Client: The site I'm looking at features a proline, set in a loop just past a helix. The target is a bacterial DUF2344 domain-containing protein, and the binder is a nanobody.

Target sequence: MLRVRATFKKTGRAKYISHLDLNRCMLRTFRRSGLPIWYTEGFNPHPYYSFALALSLGFESECEILDFNITDDNMSMEEIRDRLNAVMPEGMGIISVAEQVQKITAIAKAEYSFSLSADSPDELLSEVEALIAAPEILIDKKTKKGIKTVDIKPDMEIISCTRSGNSVDIVMRLPAGTLTNYNPTLFCDALKKNGSGMFEAERFVRRAILCEDNSIFR

Starting nanobody: DVQLVESGGGLVQAGGSLRLSCAASGFTINDYYMYWGRQAPGKGREWVSGISPRLSIAAYASSVKGRFTISRDNAKNTLYLQMNNLKPEDTALYYCARQVNGRGNKEAYWGQGTQVTVSS

Computed backbone of the complex, before any changes:
Amino acid sequence: MLRVRATFKKTGRAKYISHLDLNRCMLRTFRRSGLPIWYTEGFNPHPYYSFALALSLGFESECEILDFNITDDNMSMEEIRDRLNAVMPEGMGIISVAEQVQKITAIAKAEYSFSLSADSPDELLSEVEALIAAPEILIDKKTKKGIKTVDIKPDMEIISCTRSGNSVDIVMRLPAGTLTNYNPTLFCDALKKNGSGMFEAERFVRRAILCEDNSIFR
Amino acid sequence: DVQLVESGGGLVQAGGSLRLSCAASGFTINDYYMYWGRQAPGKGREWVSGISPRLSIAAYASSVKGRFTISRDNAKNTLYLQMNNLKPEDTALYYCARQVNGRGNKEAYWGQGTQVTVSS
């Protein structure tokens, strides 16, 4: 049995497919592909597959991970890729297919890019820089016991912060995986709480899925 | 082992200047959020200035903004605080600190400090 890891893109209009709808799409895609995928046992067998991480609605990516098993040990990775790509929805596609190397638990971080735009971009940049350099970045999380304040500063790594016209372009790394998963919108929430809030956040892209040592997860 | 050693403090008249140094060993200073804090006699610790890893984005407490400048020299693995137009209320034990990278809030590493005394 081949343990397969596919890297796929989710771009363009496909960024508006919810994770729930993505699961429905992939179920149909596997059935239409004719691939000898391993099926769950029981009275209602389904193709067995799993996503390494969910991607937030409206985010784009070219690094998403899909794991599944192929029962034909002699099938080539190129044929698996080509059969899936023949039936993938618009805006989605398999970039690469390989054997699974690392367990999903090796995922520790994800790198994201996004843009903040405003009518007053000098003020926006000043507010962003103040937040980045502050001793803490506090956000409020809703829990069953009420609102809990969390500091995301220790877990956030800013890779770049650059001004471009009316926008500030940010690249950052945040915890991702089974234990902790922070979305870059938390930074935007903190910026709204600590500044004028006069900006639009857009063009969210997951750029990479990383291990603890910042190597690419594979 | 992580060590932070501050120097450059002393006695100075109001309006004068001092440059504090923090020599770091056991880690690469450019990989961490670094900051200066101070503690005046009988008071709690006060954050003074911080600088981000790699990008050198800096911030200052309102009481020192425009007078103090944080910087680092990666070749010497050393953090600096240039203090200009010093006032008697700047009198304190000054220390540098490294924020721990990791999940959640964790205790910072800091040095033993260097005394700054500003006379009128």

How do they meet?

Consultant: That proline, the target's Pro135, rests against the nanobody's framework Trp47, numbering each chain sequentially. The structures and outcomes I describe are all computed, and none is measured. In the binder, Tyr33 of CDR1 hydrogen-bonds to the backbone of target Ala133 and lies against Ala134 and Lys153. CDR2 spans the helix and a neighbouring strand, while the CDR3 backbone hydrogen-bonds to target Pro154 and Asp155. This design is our first reference, meaning the best so far, from which each mutant is made and against which it is judged.

Client: What happens with R54N and I57M together?

Consultant: The pair is predicted to be very damaging. In the reference's CDR2, Arg54 forms a salt bridge with target Glu157, and Ile57 sits against Glu129 and Ile132 on the target helix. The mutant has no reliable placement. Asparagine removes the charge, and methionine replaces a compact branched side chain with a flexible one, but either edit could be responsible.

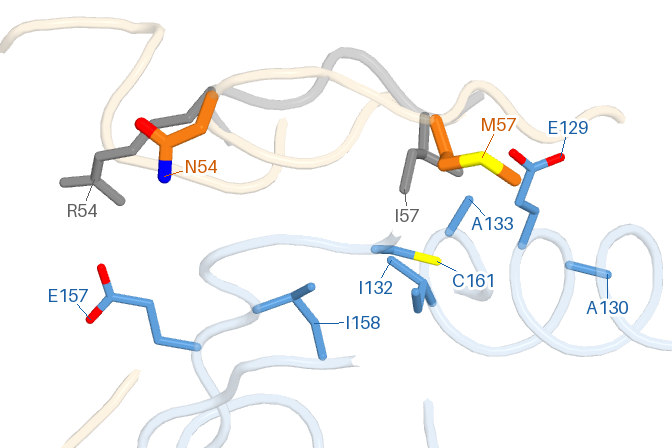
R54N and I57M, overlaid on the reference pose, with old side chains gray, new ones orange and target residues, including Glu129, Ile132 and Glu157, blue. Dashes in these pictures mark polar contacts in a single prediction; the text counts only contacts that most of the models share.

Client: And A59T?

Consultant: The modelled interaction gets much weaker. Ala59 in CDR2 puts its methyl group against target Ala133, whereas no convincing complex emerges with threonine. An alanine facing an alanine suggests a close approach, with little room for a branched, partly polar side chain.

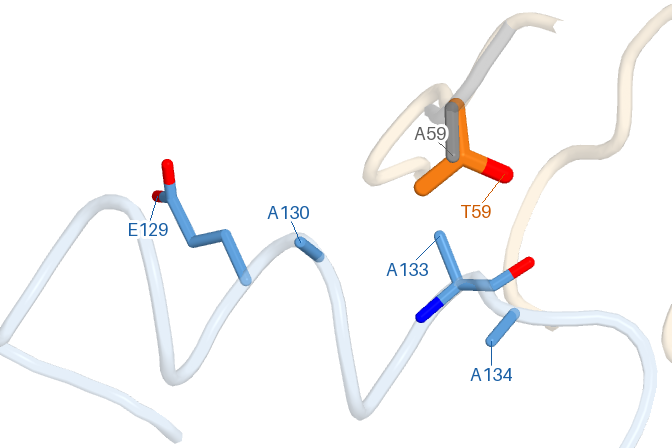
A59T superimposed on the reference pose, near target Ala130, Ala133 and Ala134.

Client: How does L55A fare?

Consultant: It is expected to reduce affinity sharply. The binder's Leu55, also in CDR2, covers Ile158 and Ser160 on the target strand. The alanine mutant cannot be placed with confidence, probably because a methyl group is too short to supply that nonpolar contact.

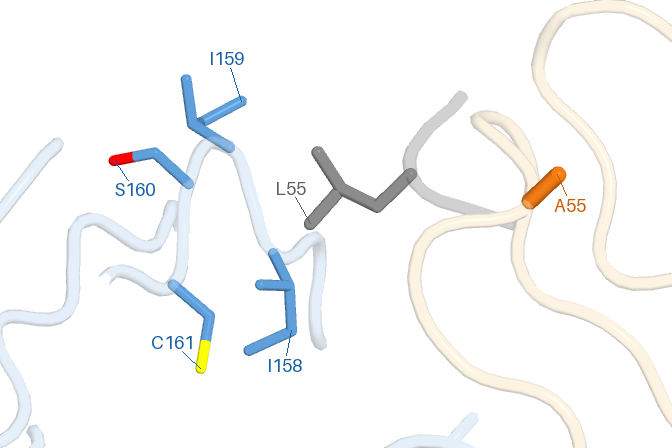
L55A laid onto the reference pose, beside target Ile158, Ile159 and Ser160.

Client: What about G104M with N105K, in CDR3?

Consultant: The predicted effect is strongly negative. The binder's Gly104 makes a backbone hydrogen bond to target Asp155, and Asn105 only grazes target Pro154. The mutant's position is too uncertain to read new contacts. Glycine may permit a loop shape that methionine resists, though the edits aren't separated.

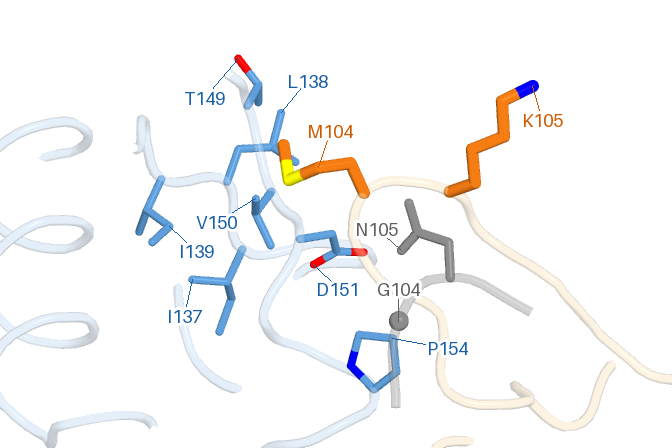
G104M and N105K overlaid on the reference pose, with target residues including Ile137, Asp151 and Pro154.

Client: What does A108Y do?

Consultant: It is predicted to be advantageous, and this mutant becomes the reference. Ala108 in CDR3 has no consistent partner, but tyrosine is long enough to hydrogen-bond to the backbone of target Pro135. The binder also gains packing elsewhere: Tyr33 with target Ile132, Tyr35 with target Pro135, and Ala59 with target Ala130. Its Gly102 loses a backbone hydrogen bond to target Pro154, but the closer fit around the helix end seems to outweigh that.

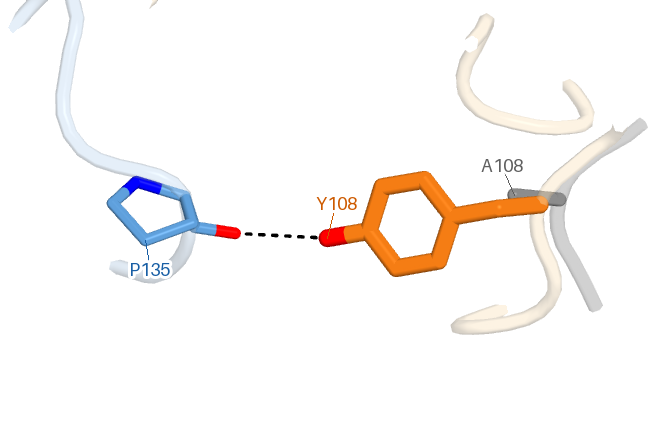
A108Y beside target Pro135.

Client: And N105T?

Consultant: It is predicted to be tolerated, with about the same standing, so the reference keeps Asn105. Either side chain at this CDR3 position merely brushes target Pro154. The binder's Lys106 gains salt bridges to target Glu136 and Asp151, while its Arg103 stops leaning on target Asp155. New salt bridges evidently don't guarantee a net gain.

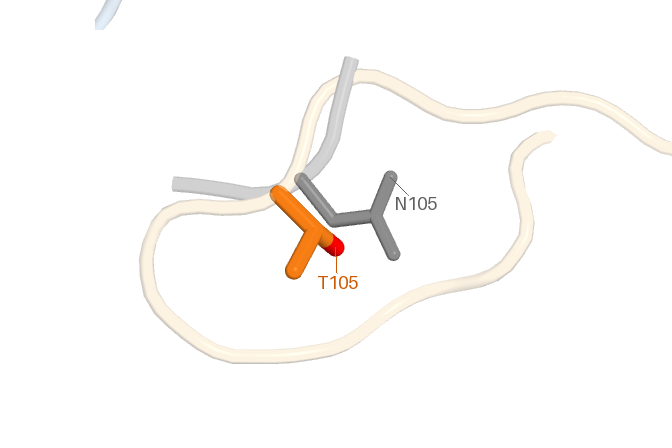
N105T, with no target residue near enough to draw.

Client: How about I57L with A58G?

Consultant: Together they are expected to reduce affinity greatly. In CDR2, Ile57 lies against target Glu129 and Ile132, and Ala58 lightly touches target Glu129 and Ala133. The mutant finds no dependable binding mode. Leucine stays hydrophobic but branches differently, and glycine may loosen the backbone. Both mutants that replace Ile57 fare badly, which hints that its shape matters, but each carries another edit.

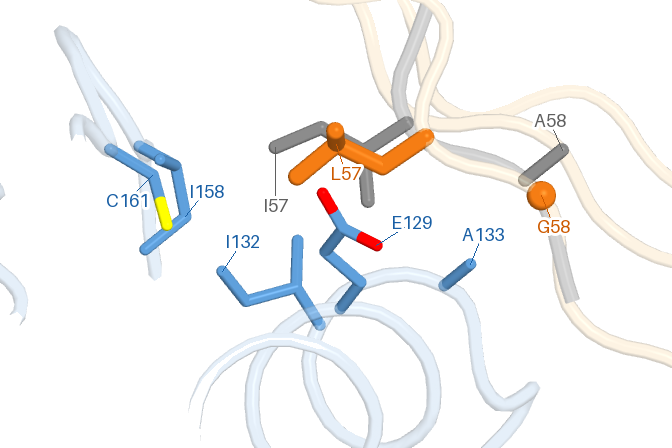
I57L and A58G near target Glu129, Ile132 and Ala133.

Client: What is the prediction for A59M?

Consultant: A much weaker modelled interaction. The binder's Ala59 now nestles against target Ala130 and Ala133, and with methionine the complex is no longer well defined. Since both polar threonine and nonpolar methionine do poorly here, size is the likelier problem.

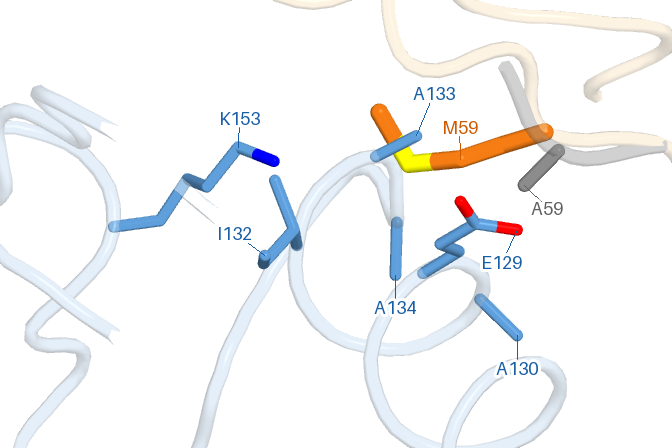
A59M superimposed on the reference pose, among target residues including Ala130, Ala133 and Lys153.

Client: And G102S?

Consultant: The predicted effect is positive, so Ser102 joins Tyr108 in the reference. Glycine at this CDR3 position skims target Pro154 and Asp155, and serine only skims Pro154. The larger changes are nearby: binder Asn101 settles against target Pro154, and binder Lys106 gains a hydrogen bond to the target's Pro135 backbone and a salt bridge to its Asp151. In exchange, the binder loses the Tyr108 hydrogen bond, along with packing of Tyr33 against target Ile132 and Arg103 against target Asp155. Serine is less flexible than glycine and may act by reshaping the loop.

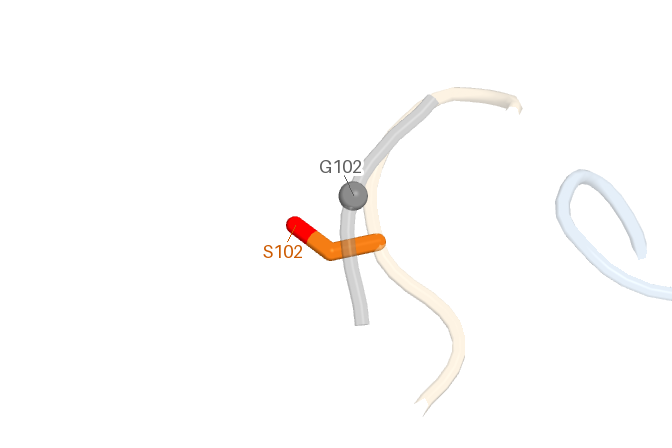
G102S, with no target residue close enough to be shown.

Client: What comes of G50I?

Consultant: It is predicted to be severely damaging. Gly50 in CDR2 makes only glancing contact with target Ala133, and the isoleucine mutant has no trustworthy pose. A faint contact needn't mean spare room, as the lack of a side chain may be what lets the helix come close.

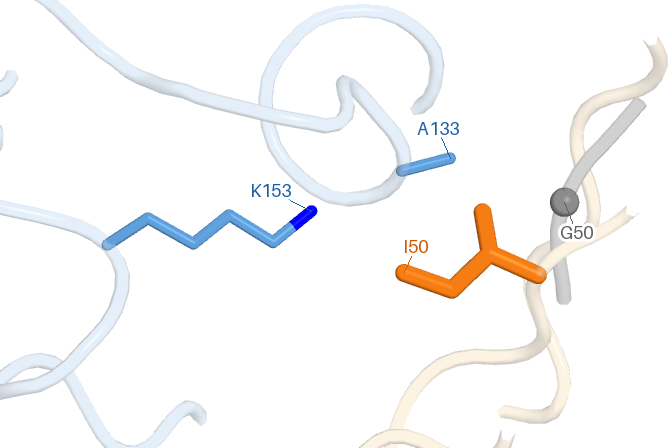
G50I near target Ala133 and Lys153.

Client: And R54G?

Consultant: The modelled interaction gets weaker. In this reference, the binder's Arg54 only just reaches target Glu157, its salt-bridge partner at the start, and glycine makes no lasting contact. Losing a loose electrostatic attraction or making CDR2 more flexible could explain the cost, which is smaller than that of R54N with I57M against the earlier reference.

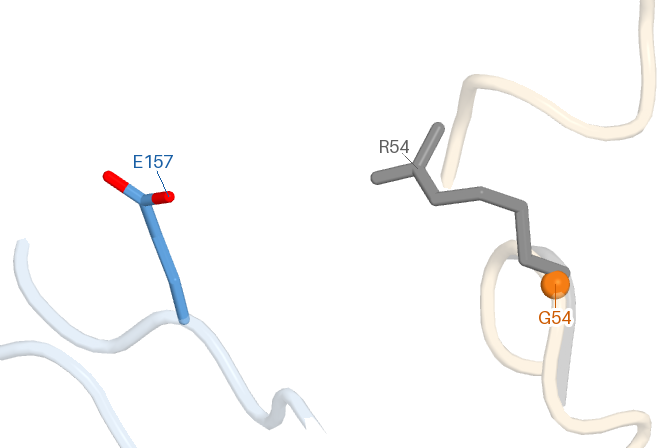
R54G beside target Glu157.

Client: What about Y35S, in CDR1?

Consultant: A large loss of affinity is expected. The binder's Tyr35 lies against target Pro135, and serine leaves the docking uncertain. Aromatic rings pair well with proline rings, and serine keeps a hydroxyl but probably lacks the surface and reach needed.

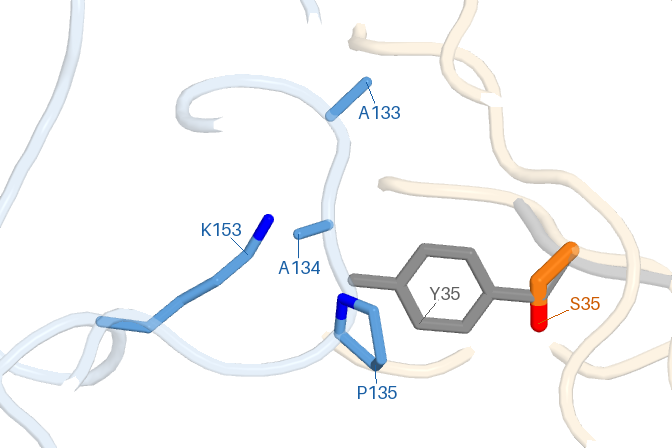
Y35S laid onto the reference pose, near target Ala134, Pro135 and Lys153.

Client: How do Y33Q and G104R do together?

Consultant: Their predicted effect is heavily negative. The binder's Tyr33 rests on target Lys153. Glutamine keeps that contact and adds hydrogen bonds to Lys153 and the target's Ala133 backbone. In CDR3, however, Arg104 has no stable partner where glycine hydrogen-bonded to target Asp155, and binder Asn101 and Lys106 both lose their packing with target Pro154. A disturbed CDR3 is a plausible cause, but the missing aromatic ring could matter too.

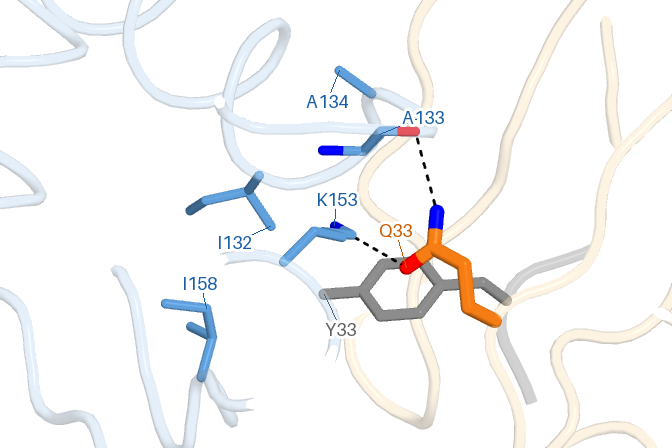
Y33Q among target residues including Ala133, Ala134 and Lys153.

Client: And A58T with Q99M?

Consultant: The pair is expected to enhance affinity, and both edits enter the reference. Gln99 in CDR3 hardly meets target Pro135 and Lys153, whereas methionine lies against Lys153, plausibly suiting the lysine's hydrocarbon stem. In CDR2, Thr58 keeps alanine's light touch on target Glu129 and Ala133 and extends it to Ala130. The binder gives up a salt bridge from Arg103 to target Glu212 and the hydrogen bond from Gly104 to target Asp155. Met99 makes the clearer new contact, but neither edit can be credited alone.

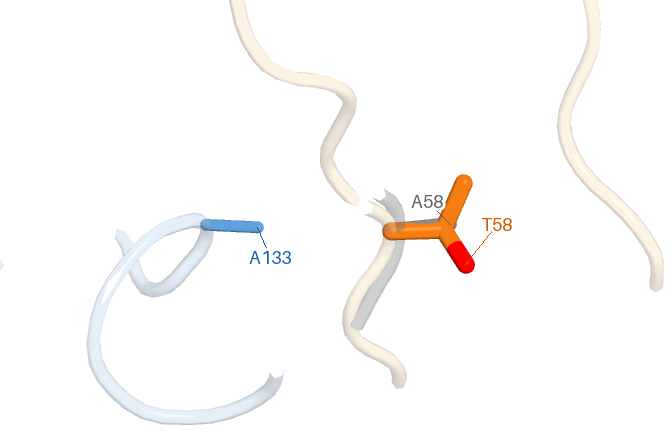
A58T beside target Ala133.

Client: What does Y33R do?

Consultant: It is predicted to be highly damaging. The binder's Tyr33 lies along target Lys153, and no credible arrangement is found with arginine. A positive charge beside that lysine is probably unwelcome. The mutant carrying neutral glutamine here also does badly, albeit with another edit, so the ring itself may count.

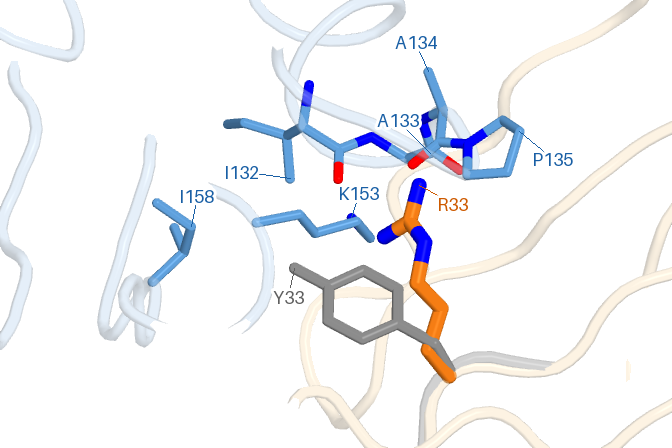
Y33R overlaid on the reference pose, with target residues including Ala133, Pro135 and Lys153.

Client: Which design is best overall?

Consultant: The one carrying A58T, Q99M, G102S and A108Y. Its modelled interaction is far stronger than the starting design's, and its interface is predicted with confidence.

Final nanobody: DVQLVESGGGLVQAGGSLRLSCAASGFTINDYYMYWGRQAPGKGREWVSGISPRLSITAYASSVKGRFTISRDNAKNTLYLQMNNLKPEDTALYYCARMVNSRGNKEYYWGQGTQVTVSS

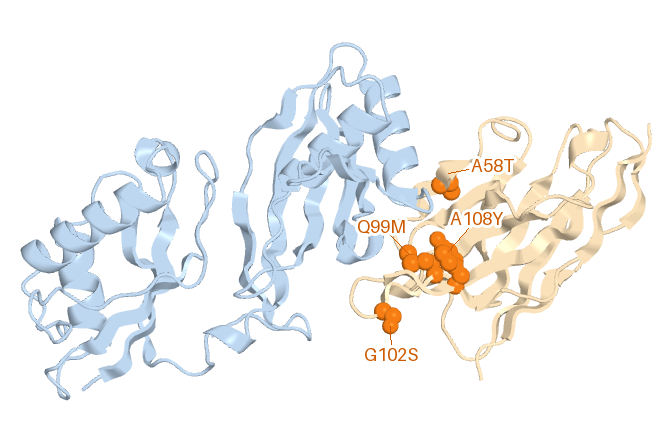
The whole final complex, with the target pale blue, the binder pale orange and side chains that differ from the start as orange spheres.

Client: So what does this target want from a binder?

Consultant: The predictions favor aromatic side chains around the target's Ala134 and Pro135, supplied by binder Tyr35 and Trp47, with Tyr35 also hydrogen-bonding to the Ala134 backbone. Against target Lys153, they favor uncharged packing from Tyr33 and Met99. In CDR2, they favor hydrophobic Leu55 on target Ile158 and Ser160, Ile57 on target Glu129 and Ile132, and very small residues at binder positions 50 and 59, near target Ala133. Arginine is preferred to glycine at binder position 54.

In CDR3, Asn101 and Lys106 lie against target Pro154, and Lys106 also reaches the target's Asp151 and Pro135 backbone. The binder's Ser102 and Tyr108 are favored too, although neither is a main contact in the final model.

The predictions argue against adding bulk at binder positions 50 or 59, shortening Leu55 or Tyr35, or putting arginine at 33. Replacing the binder's Ile57 or Gly104 also looks risky, though that evidence comes only from paired edits.